Editing an antibody Fv against ribosome-binding factor A

The starting design was an antibody Fv, a pair of heavy and light variable domains, modelled against ribosome-binding factor A from Sulfurimonas sp. Every structure and outcome described here was computed, and none was confirmed by experiment.

Target sequence, possibly a single domain of the protein: MTEAQIKLKRTESVLLELVPKALGQMNDKRLHELDILEVKCSRGKSDAKVYINPHQLKEQEKRDYLKLLRKARPIVETFCLKDQGWYRCPTFTFEFDEQLEKSKNIDDLFSKIAKRNKDEEEA

Starting design: VH: EVQLVESGAEVKKPGSSVKVSCMASGGSLSKYYVSWVRQAPGQGLEWMGGIIIKTDYTNYAQKFQGRVTITADASTSTVYMELSSLRSEDTAVYYCARDLKPVGAPGGGYGMDVWGQGTTVTVSS VL: QSALTQPASLSGSPGQSITISCSGSSSDVVFLDHVSWYQQHPGKAPKLIIYDVSKRPSGVSDRLSGSKSGTTASLTISGLQAEDEADYYCSSLDFDLRLVFGGGTKLTVL

Residues are numbered sequentially along each chain, without an antibody numbering scheme. Binder residues are marked heavy or light, and those with no chain name belong to the target.

The Fv sat over the target loop running from Gly85 to Arg88. Heavy Tyr33 and Trp47 and light Leu93 and Leu99 surrounded Tyr87, while light Leu97 made a backbone-to-backbone hydrogen bond with it. Heavy Asp99 formed a salt bridge with Arg88. On one side, CDR-H2 lay against the helix bearing Thr78, Leu81 and Lys82, and CDR-H3 reached Arg73. On the other, the light chain covered the loop from Arg43 to Ser46 and touched the helical residues Ala4 and Lys7. Each round was compared with the best design so far, called the baseline.

1. With heavy S35G, predicted binding improved over the starting design. Heavy Ser35, in CDR-H1, had only grazed Tyr87, and the glycine made no lasting contact with the target. Elsewhere, heavy Lys101 came to rest against Arg88, and light Asp96 lost its salt bridge with Lys7. The benefit was probably indirect, perhaps because removing a side chain let its neighbours settle around the target loop. The edit entered the baseline.

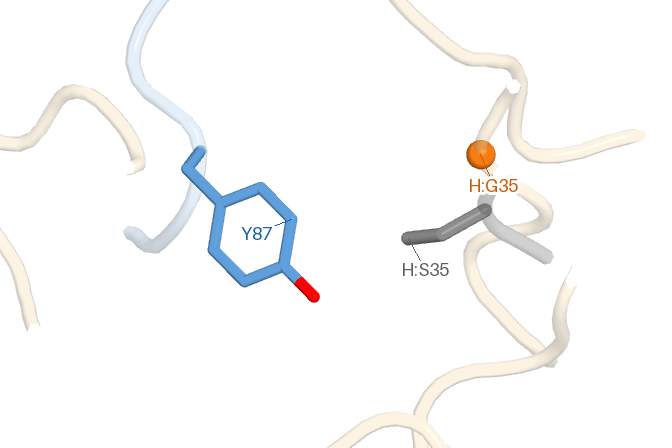
Heavy S35G is shown with target Tyr87, with the old side chain in gray, the new one in orange and target residues in blue, as in all the close-ups. Throughout, dashed lines are the polar contacts of just the one model drawn; the text counts only contacts that most of the models share.

2. Light L93S was predicted to weaken binding to the target severely. Light Leu93, in CDR-L3, had pressed against Tyr87, and with serine the complex could not be modelled reliably. A short, polar side chain would leave part of the aromatic ring without its hydrophobic cover, which may explain the loss. The leucine stayed.

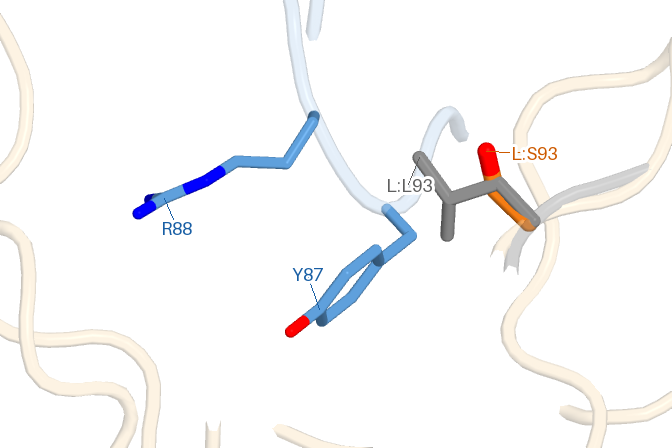
Light L93S is shown with target Tyr87 and Arg88.

3. Adding heavy Y57L to the binder made the modelled binding weaker. Heavy Tyr57, in CDR-H2, had lain against Leu81, Lys82 and Gly85 while hydrogen bonding to the backbone of Gly85 and Trp86. Leucine touched Thr78, Leu81 and Lys82 but had no polar group to offer the loop. Backbone hydrogen bonds from heavy Thr55 to Lys82 and from heavy Gly107 to Thr91 also disappeared. Nonpolar contact alone seemed an incomplete substitute, and the tyrosine was retained.

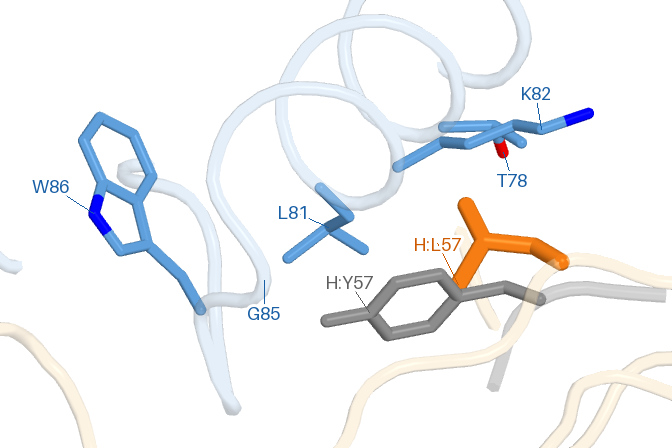
Heavy Y57L is shown with target Thr78, Leu81, Lys82, Gly85 and Trp86.

4. Heavy D99Q and light R98Y, applied together, yielded a much looser predicted binder. In the baseline, heavy Asp99 of CDR-H3 had hydrogen bonded to Tyr87 and paired with Arg88, while light Arg98 of CDR-L3 had hydrogen bonded to the Gly85 backbone. The variant had no trustworthy bound structure. Both edits removed a charge and altered a partner of the same target loop, so either could have been responsible. Neither was kept.

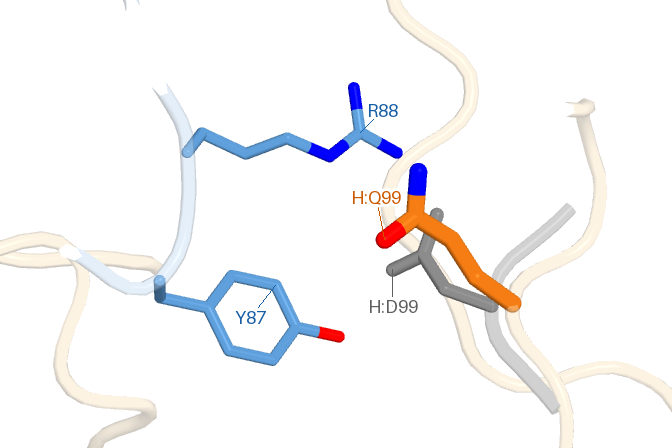
Heavy D99Q is shown with target Tyr87 and Arg88, with the variant laid onto the baseline's pose.

5. The light L99S edit appeared to hurt predicted binding badly. Light Leu99, in CDR-L3, had formed another wall around Tyr87, and the serine variant could not be placed on the target with confidence. Together with round 2, this suggested that Tyr87 needed substantial nonpolar side chains on its light-chain side. The baseline was unchanged.

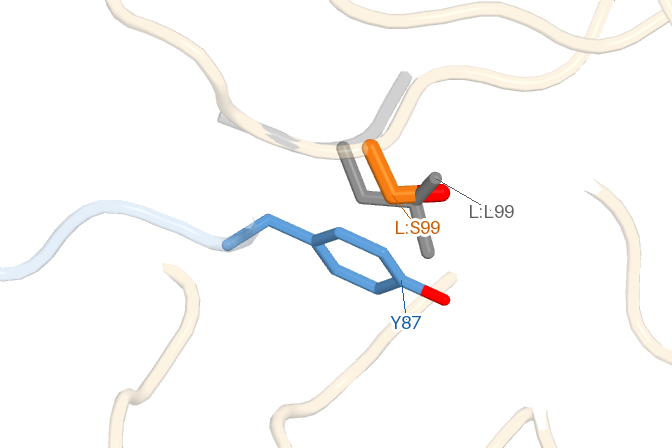
Light L99S is shown with target Tyr87.

6. Once the binder acquired heavy G104V, the complex was predicted to be far less stable. Heavy Gly104, in CDR-H3, had used its backbone to hydrogen bond to Glu77 in the baseline. No dependable arrangement emerged with valine, so the contacts could not reveal the cause. Valine branches immediately beside the backbone, and that shape may have been awkward for this loop. The edit was discarded.

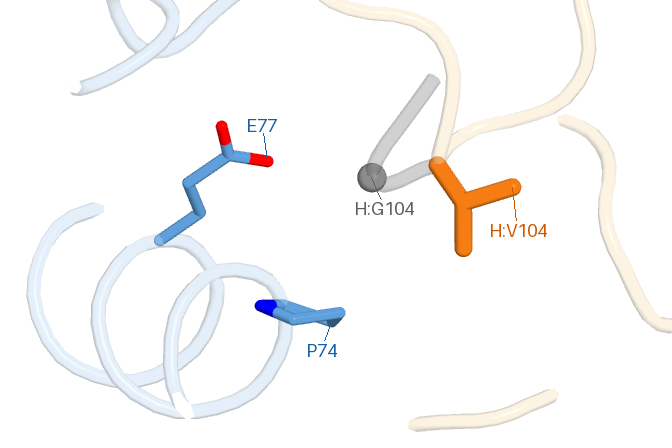
Heavy G104V is shown with target Pro74 and Glu77, with the variant laid onto the baseline's pose.

7. With light D33E, predicted binding improved over the baseline. Light Asp33, in CDR-L1, had made only glancing contact with Arg43 and Gly44. Glutamate rested against Gly44 and hydrogen bonded to Ser46, although heavy Lys101 lost a hydrogen bond to Thr91. The extra methylene presumably carried the same negative charge within better reach of this polar, basic loop. The edit joined heavy S35G in the baseline.

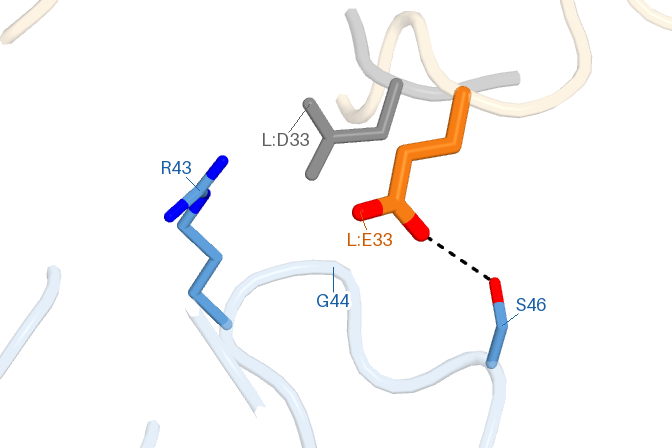
Light D33E is shown with target Arg43, Gly44 and Ser46.

8. Heavy T55W and heavy G107D together weakened predicted binding to the target. In CDR-H2, tryptophan preserved the threonine's contact with Thr78 and its backbone hydrogen bond to Lys82, but found no new partner despite its size. In CDR-H3, heavy Gly107 had bonded to Arg88 through its backbone, whereas the aspartate made no persistent contact. Heavy Lys101 also left Arg88, ending both their packing and a close approach of like charges, and light Asp96 gained a backbone hydrogen bond to Trp86. Disturbance around Arg88 was a plausible cause, but the edits were not separated, and both were dropped.

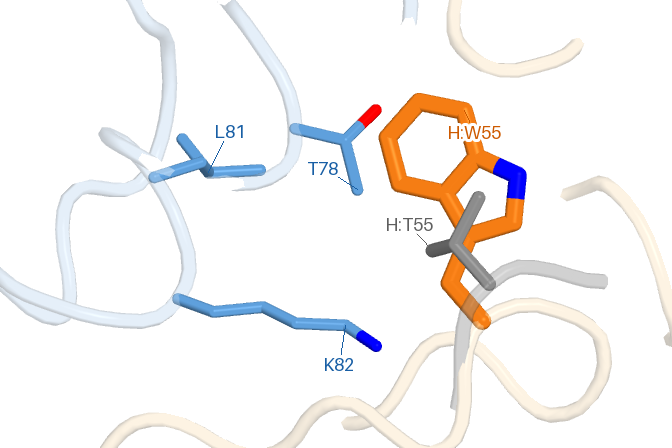
Heavy T55W is shown with target Thr78, Leu81 and Lys82.

9. Adding light H34F was expected to make binding weaker. Light His34, in CDR-L1, had both touched Ser46 and hydrogen bonded to it. Phenylalanine lay against Lys45 and Ser46 but could not supply that bond, and light Glu33 lost its contact with Gly44. The serine hydroxyl apparently favored a ring with polar atoms, so the histidine remained.

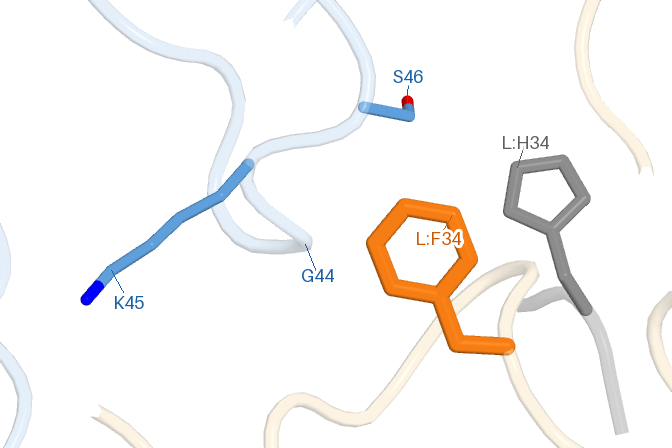
Light H34F is shown with target Gly44, Lys45 and Ser46.

10. Heavy Y57N yielded a far looser predicted binder. Of the tyrosine's contacts across Leu81, Lys82, Gly85 and Trp86, asparagine kept only the packing against Lys82. Heavy Thr55 lost its backbone hydrogen bond to Lys82, and heavy Asn59 lost its bond to the Gly85 backbone. Leucine had offered bulk without polarity, and asparagine offered polarity with little reach. Tyrosine probably suited the position because it supplied both, and it was again retained.

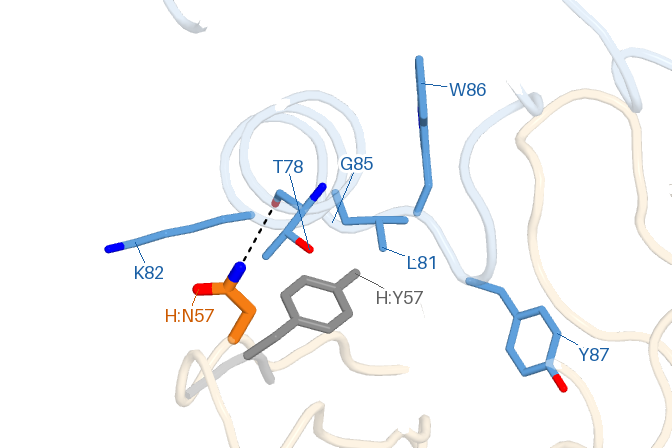
Heavy Y57N is shown with target Thr78, Leu81, Lys82, Gly85, Trp86 and Tyr87.

11. The combination of heavy G109L and light F95Y seemed to hurt greatly in the prediction. Heavy Gly109, in CDR-H3, had just brushed Arg88. Light Phe95, in CDR-L3, had contacted Ala4, Lys7 and Lys45, with a backbone hydrogen bond to the last. The variant gave no reliable complex. Leucine might have crowded CDR-H3, or the added hydroxyl might have fitted poorly, and this round could not distinguish the two. The pair was set aside.

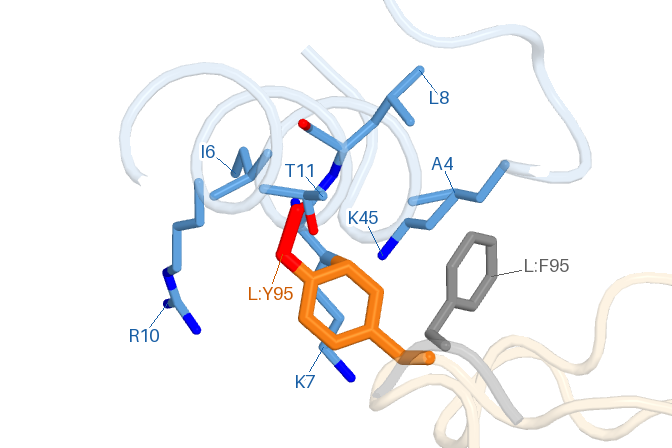
Light F95Y is shown with target Ala4, Ile6, Lys7, Leu8, Arg10, Thr11 and Lys45.

12. With heavy D99G in the binder, the modelled complex became much less stable. Heavy Asp99 had been touching Tyr87 and hydrogen bonding to it, and without its side chain no convincing bound arrangement was found. Unlike round 4, this edit isolated the position. Glycine would remove a polar partner of Tyr87 and could also loosen the base of CDR-H3. The aspartate stayed.

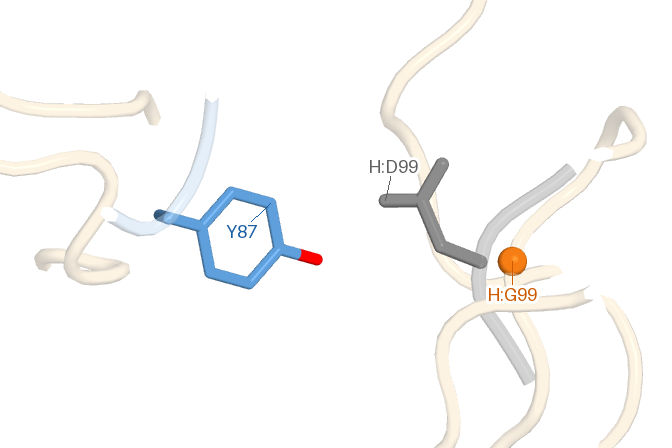
Heavy D99G is shown with target Tyr87, with the variant laid onto the baseline's pose.

13. With heavy G104F and light F95Y, predicted binding improved over the baseline. Heavy Phe104 kept the backbone hydrogen bond that the glycine had most recently made to Arg73, and added packing against Pro74 and Glu77. Light Tyr95 kept the Lys7 contact and the backbone bond to Lys45, but no longer packed against Ala4 or Lys45. Heavy Trp47 drew away from Tyr87, and heavy Lys101 from the like-charged Arg88. The new ring on the helix was a plausible source of the gain, although neither edit was tested alone. Its acceptance suggested that valine's problem in round 6 had been shape rather than size, and the tolerance of light Tyr95 shifted suspicion in round 11 toward heavy G109L. Both edits were carried forward.

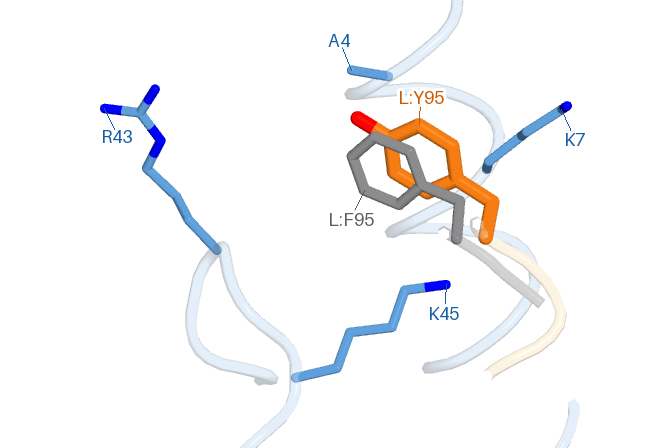
Light F95Y is shown with target Ala4, Lys7, Arg43 and Lys45.

14. Heavy T55V and heavy D99K together were predicted to weaken binding sharply. Heavy Thr55 had contacted Thr78 and bonded through its backbone to Lys82, while heavy Asp99 had engaged Tyr87 and formed a salt bridge with Arg88. The variant's position on the target was uncertain. Valine is close to threonine in shape, whereas lysine would put a positive charge near Arg88, so the reversal of charge was the likelier cause, though it was not isolated. Neither edit was adopted.

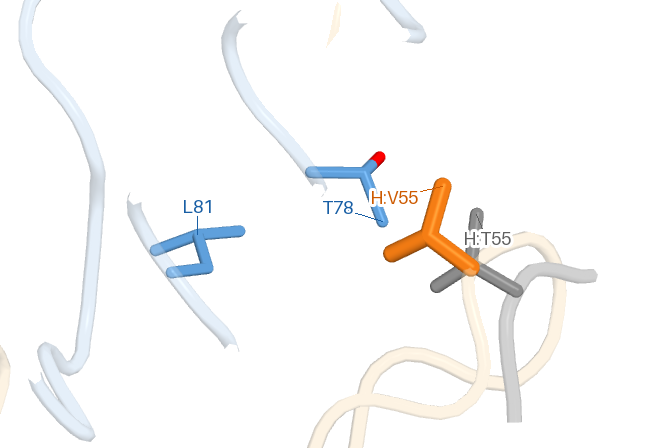
Heavy T55V is shown with target Thr78 and Leu81, with the variant laid onto the baseline's pose.

15. Adding light Y95F and light D96N made the computed binding far weaker. In CDR-L3, light Tyr95 had contacted Lys7 and bonded through its backbone to Lys45, while light Asp96 had been only marginally in touch with Arg10 and Trp86. No credible complex was obtained, and these contacts did not explain so large a loss. Since earlier baselines had accommodated light Phe95, removing a negative charge near a basic surface may have mattered, but that remained unproven. The baseline kept both its residues.

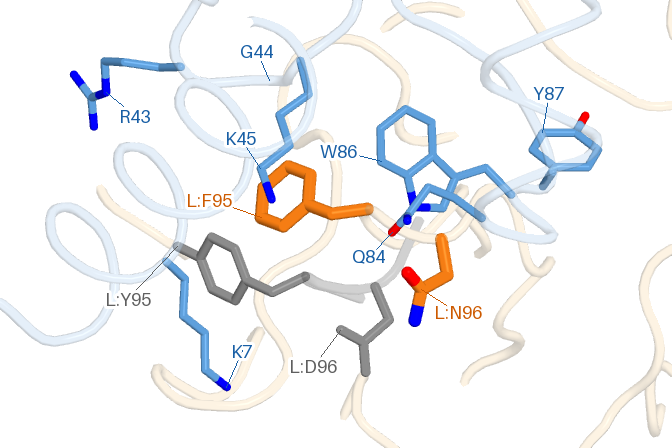
Light Y95F and D96N are shown with target Lys7, Arg43, Gly44, Lys45, Gln84, Trp86 and Tyr87, with the variant laid onto the baseline's pose.

16. Heavy Y33F and heavy P106R yielded a predicted binder roughly equivalent to the baseline. In CDR-H1, phenylalanine lay against Tyr87 as the tyrosine had. In CDR-H3, the proline had scarcely reached Thr91, but arginine packed against Arg73 and Thr91 and hydrogen bonded to Thr93 and the Phe92 backbone. It also brought its positive charge close to that of Arg73. Heavy Trp47 and Met112 gained contact with Tyr87, while heavy Asn59 lost its bond to the Trp86 backbone and heavy Phe104 its packing against Glu77. Gains and losses may have cancelled, and the edits were not carried forward.

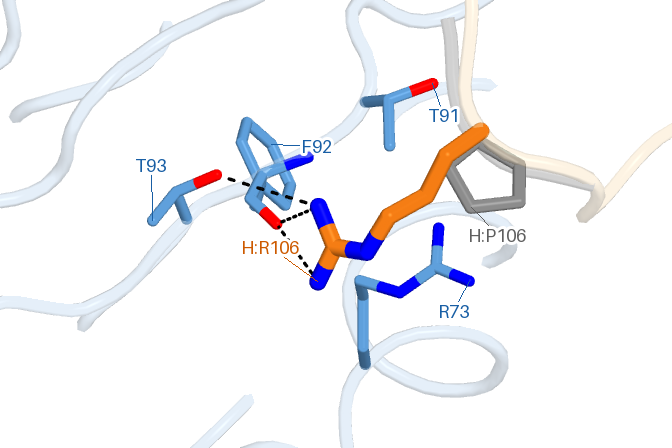
Heavy P106R is shown with target Arg73, Thr91, Phe92 and Thr93.

17. When the binder acquired heavy T55I, the complex was predicted to be more stable. Isoleucine retained the threonine's contact with Thr78 and its backbone hydrogen bond to Lys82. Heavy Lys101 packed against Arg88, heavy Ala105 bonded to that residue through its backbone, and heavy Met112 met Tyr87. Heavy Tyr57 lost a bond to the Leu81 backbone, and heavy Asp99 its salt bridge with Arg88. A somewhat larger nonpolar side chain may have seated better on the helix, although the local contacts alone did not account for the gain. The hydroxyl was evidently dispensable, which further implicated heavy D99K in round 14. The edit was kept.

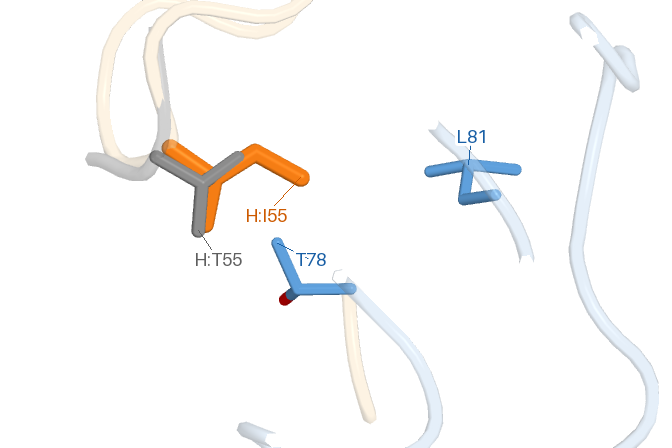
Heavy T55I is shown with target Thr78 and Leu81.

The best design overall carried heavy S35G, T55I and G104F with light D33E and F95Y. It was predicted to bind far better than the starting design, and its interface was modelled with confidence. In that model, light Glu33 formed a salt bridge with Arg43, and light Tyr95 touched both Ala4 and Lys7.

Final design: VH: EVQLVESGAEVKKPGSSVKVSCMASGGSLSKYYVGWVRQAPGQGLEWMGGIIIKIDYTNYAQKFQGRVTITADASTSTVYMELSSLRSEDTAVYYCARDLKPVFAPGGGYGMDVWGQGTTVTVSS VL: QSALTQPASLSGSPGQSITISCSGSSSDVVFLEHVSWYQQHPGKAPKLIIYDVSKRPSGVSDRLSGSKSGTTASLTISGLQAEDEADYYCSSLDYDLRLVFGGGTKLTVL

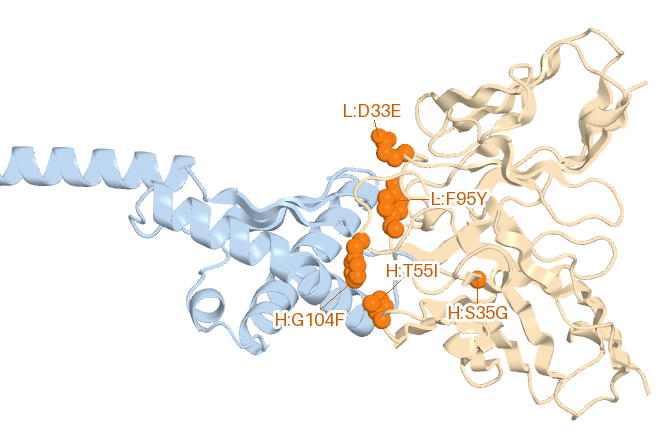
The whole final complex is shown with the target in pale blue, the binder in pale orange and the side chains that differ from the start as orange spheres.

The predictions favored, above all, a close enclosure for Tyr87. Light Leu93 and Leu99 supplied nonpolar walls, heavy position 33 an aromatic ring, and heavy Asp99 a hydrogen bond, while light Leu97 paired with the target backbone. Every variant that replaced heavy Asp99 fared much worse, even though its salt bridge with Arg88 was absent from the final model. Nearby, glycine was preferred to serine at heavy position 35.

Along the helix from Arg73 to Lys82, the models favored isoleucine at heavy 55 and a tyrosine at heavy 57 able to reach the backbone of Gly85 and Trp86. Phenylalanine at heavy 104 was favored in combination with tyrosine at light 95. The loop from Arg43 to Ser46 preferred polar partners, namely glutamate at light 33 and histidine at light 34.

The predictions argued against small polar replacements for the leucines around Tyr87, shorter side chains at heavy 57, valine at heavy 104 and a ring unable to hydrogen bond at light 34. More tentatively, since the evidence came from paired edits, they favored keeping heavy Gly107 and Gly109 and light Asp96, and avoiding a positive charge at heavy 99.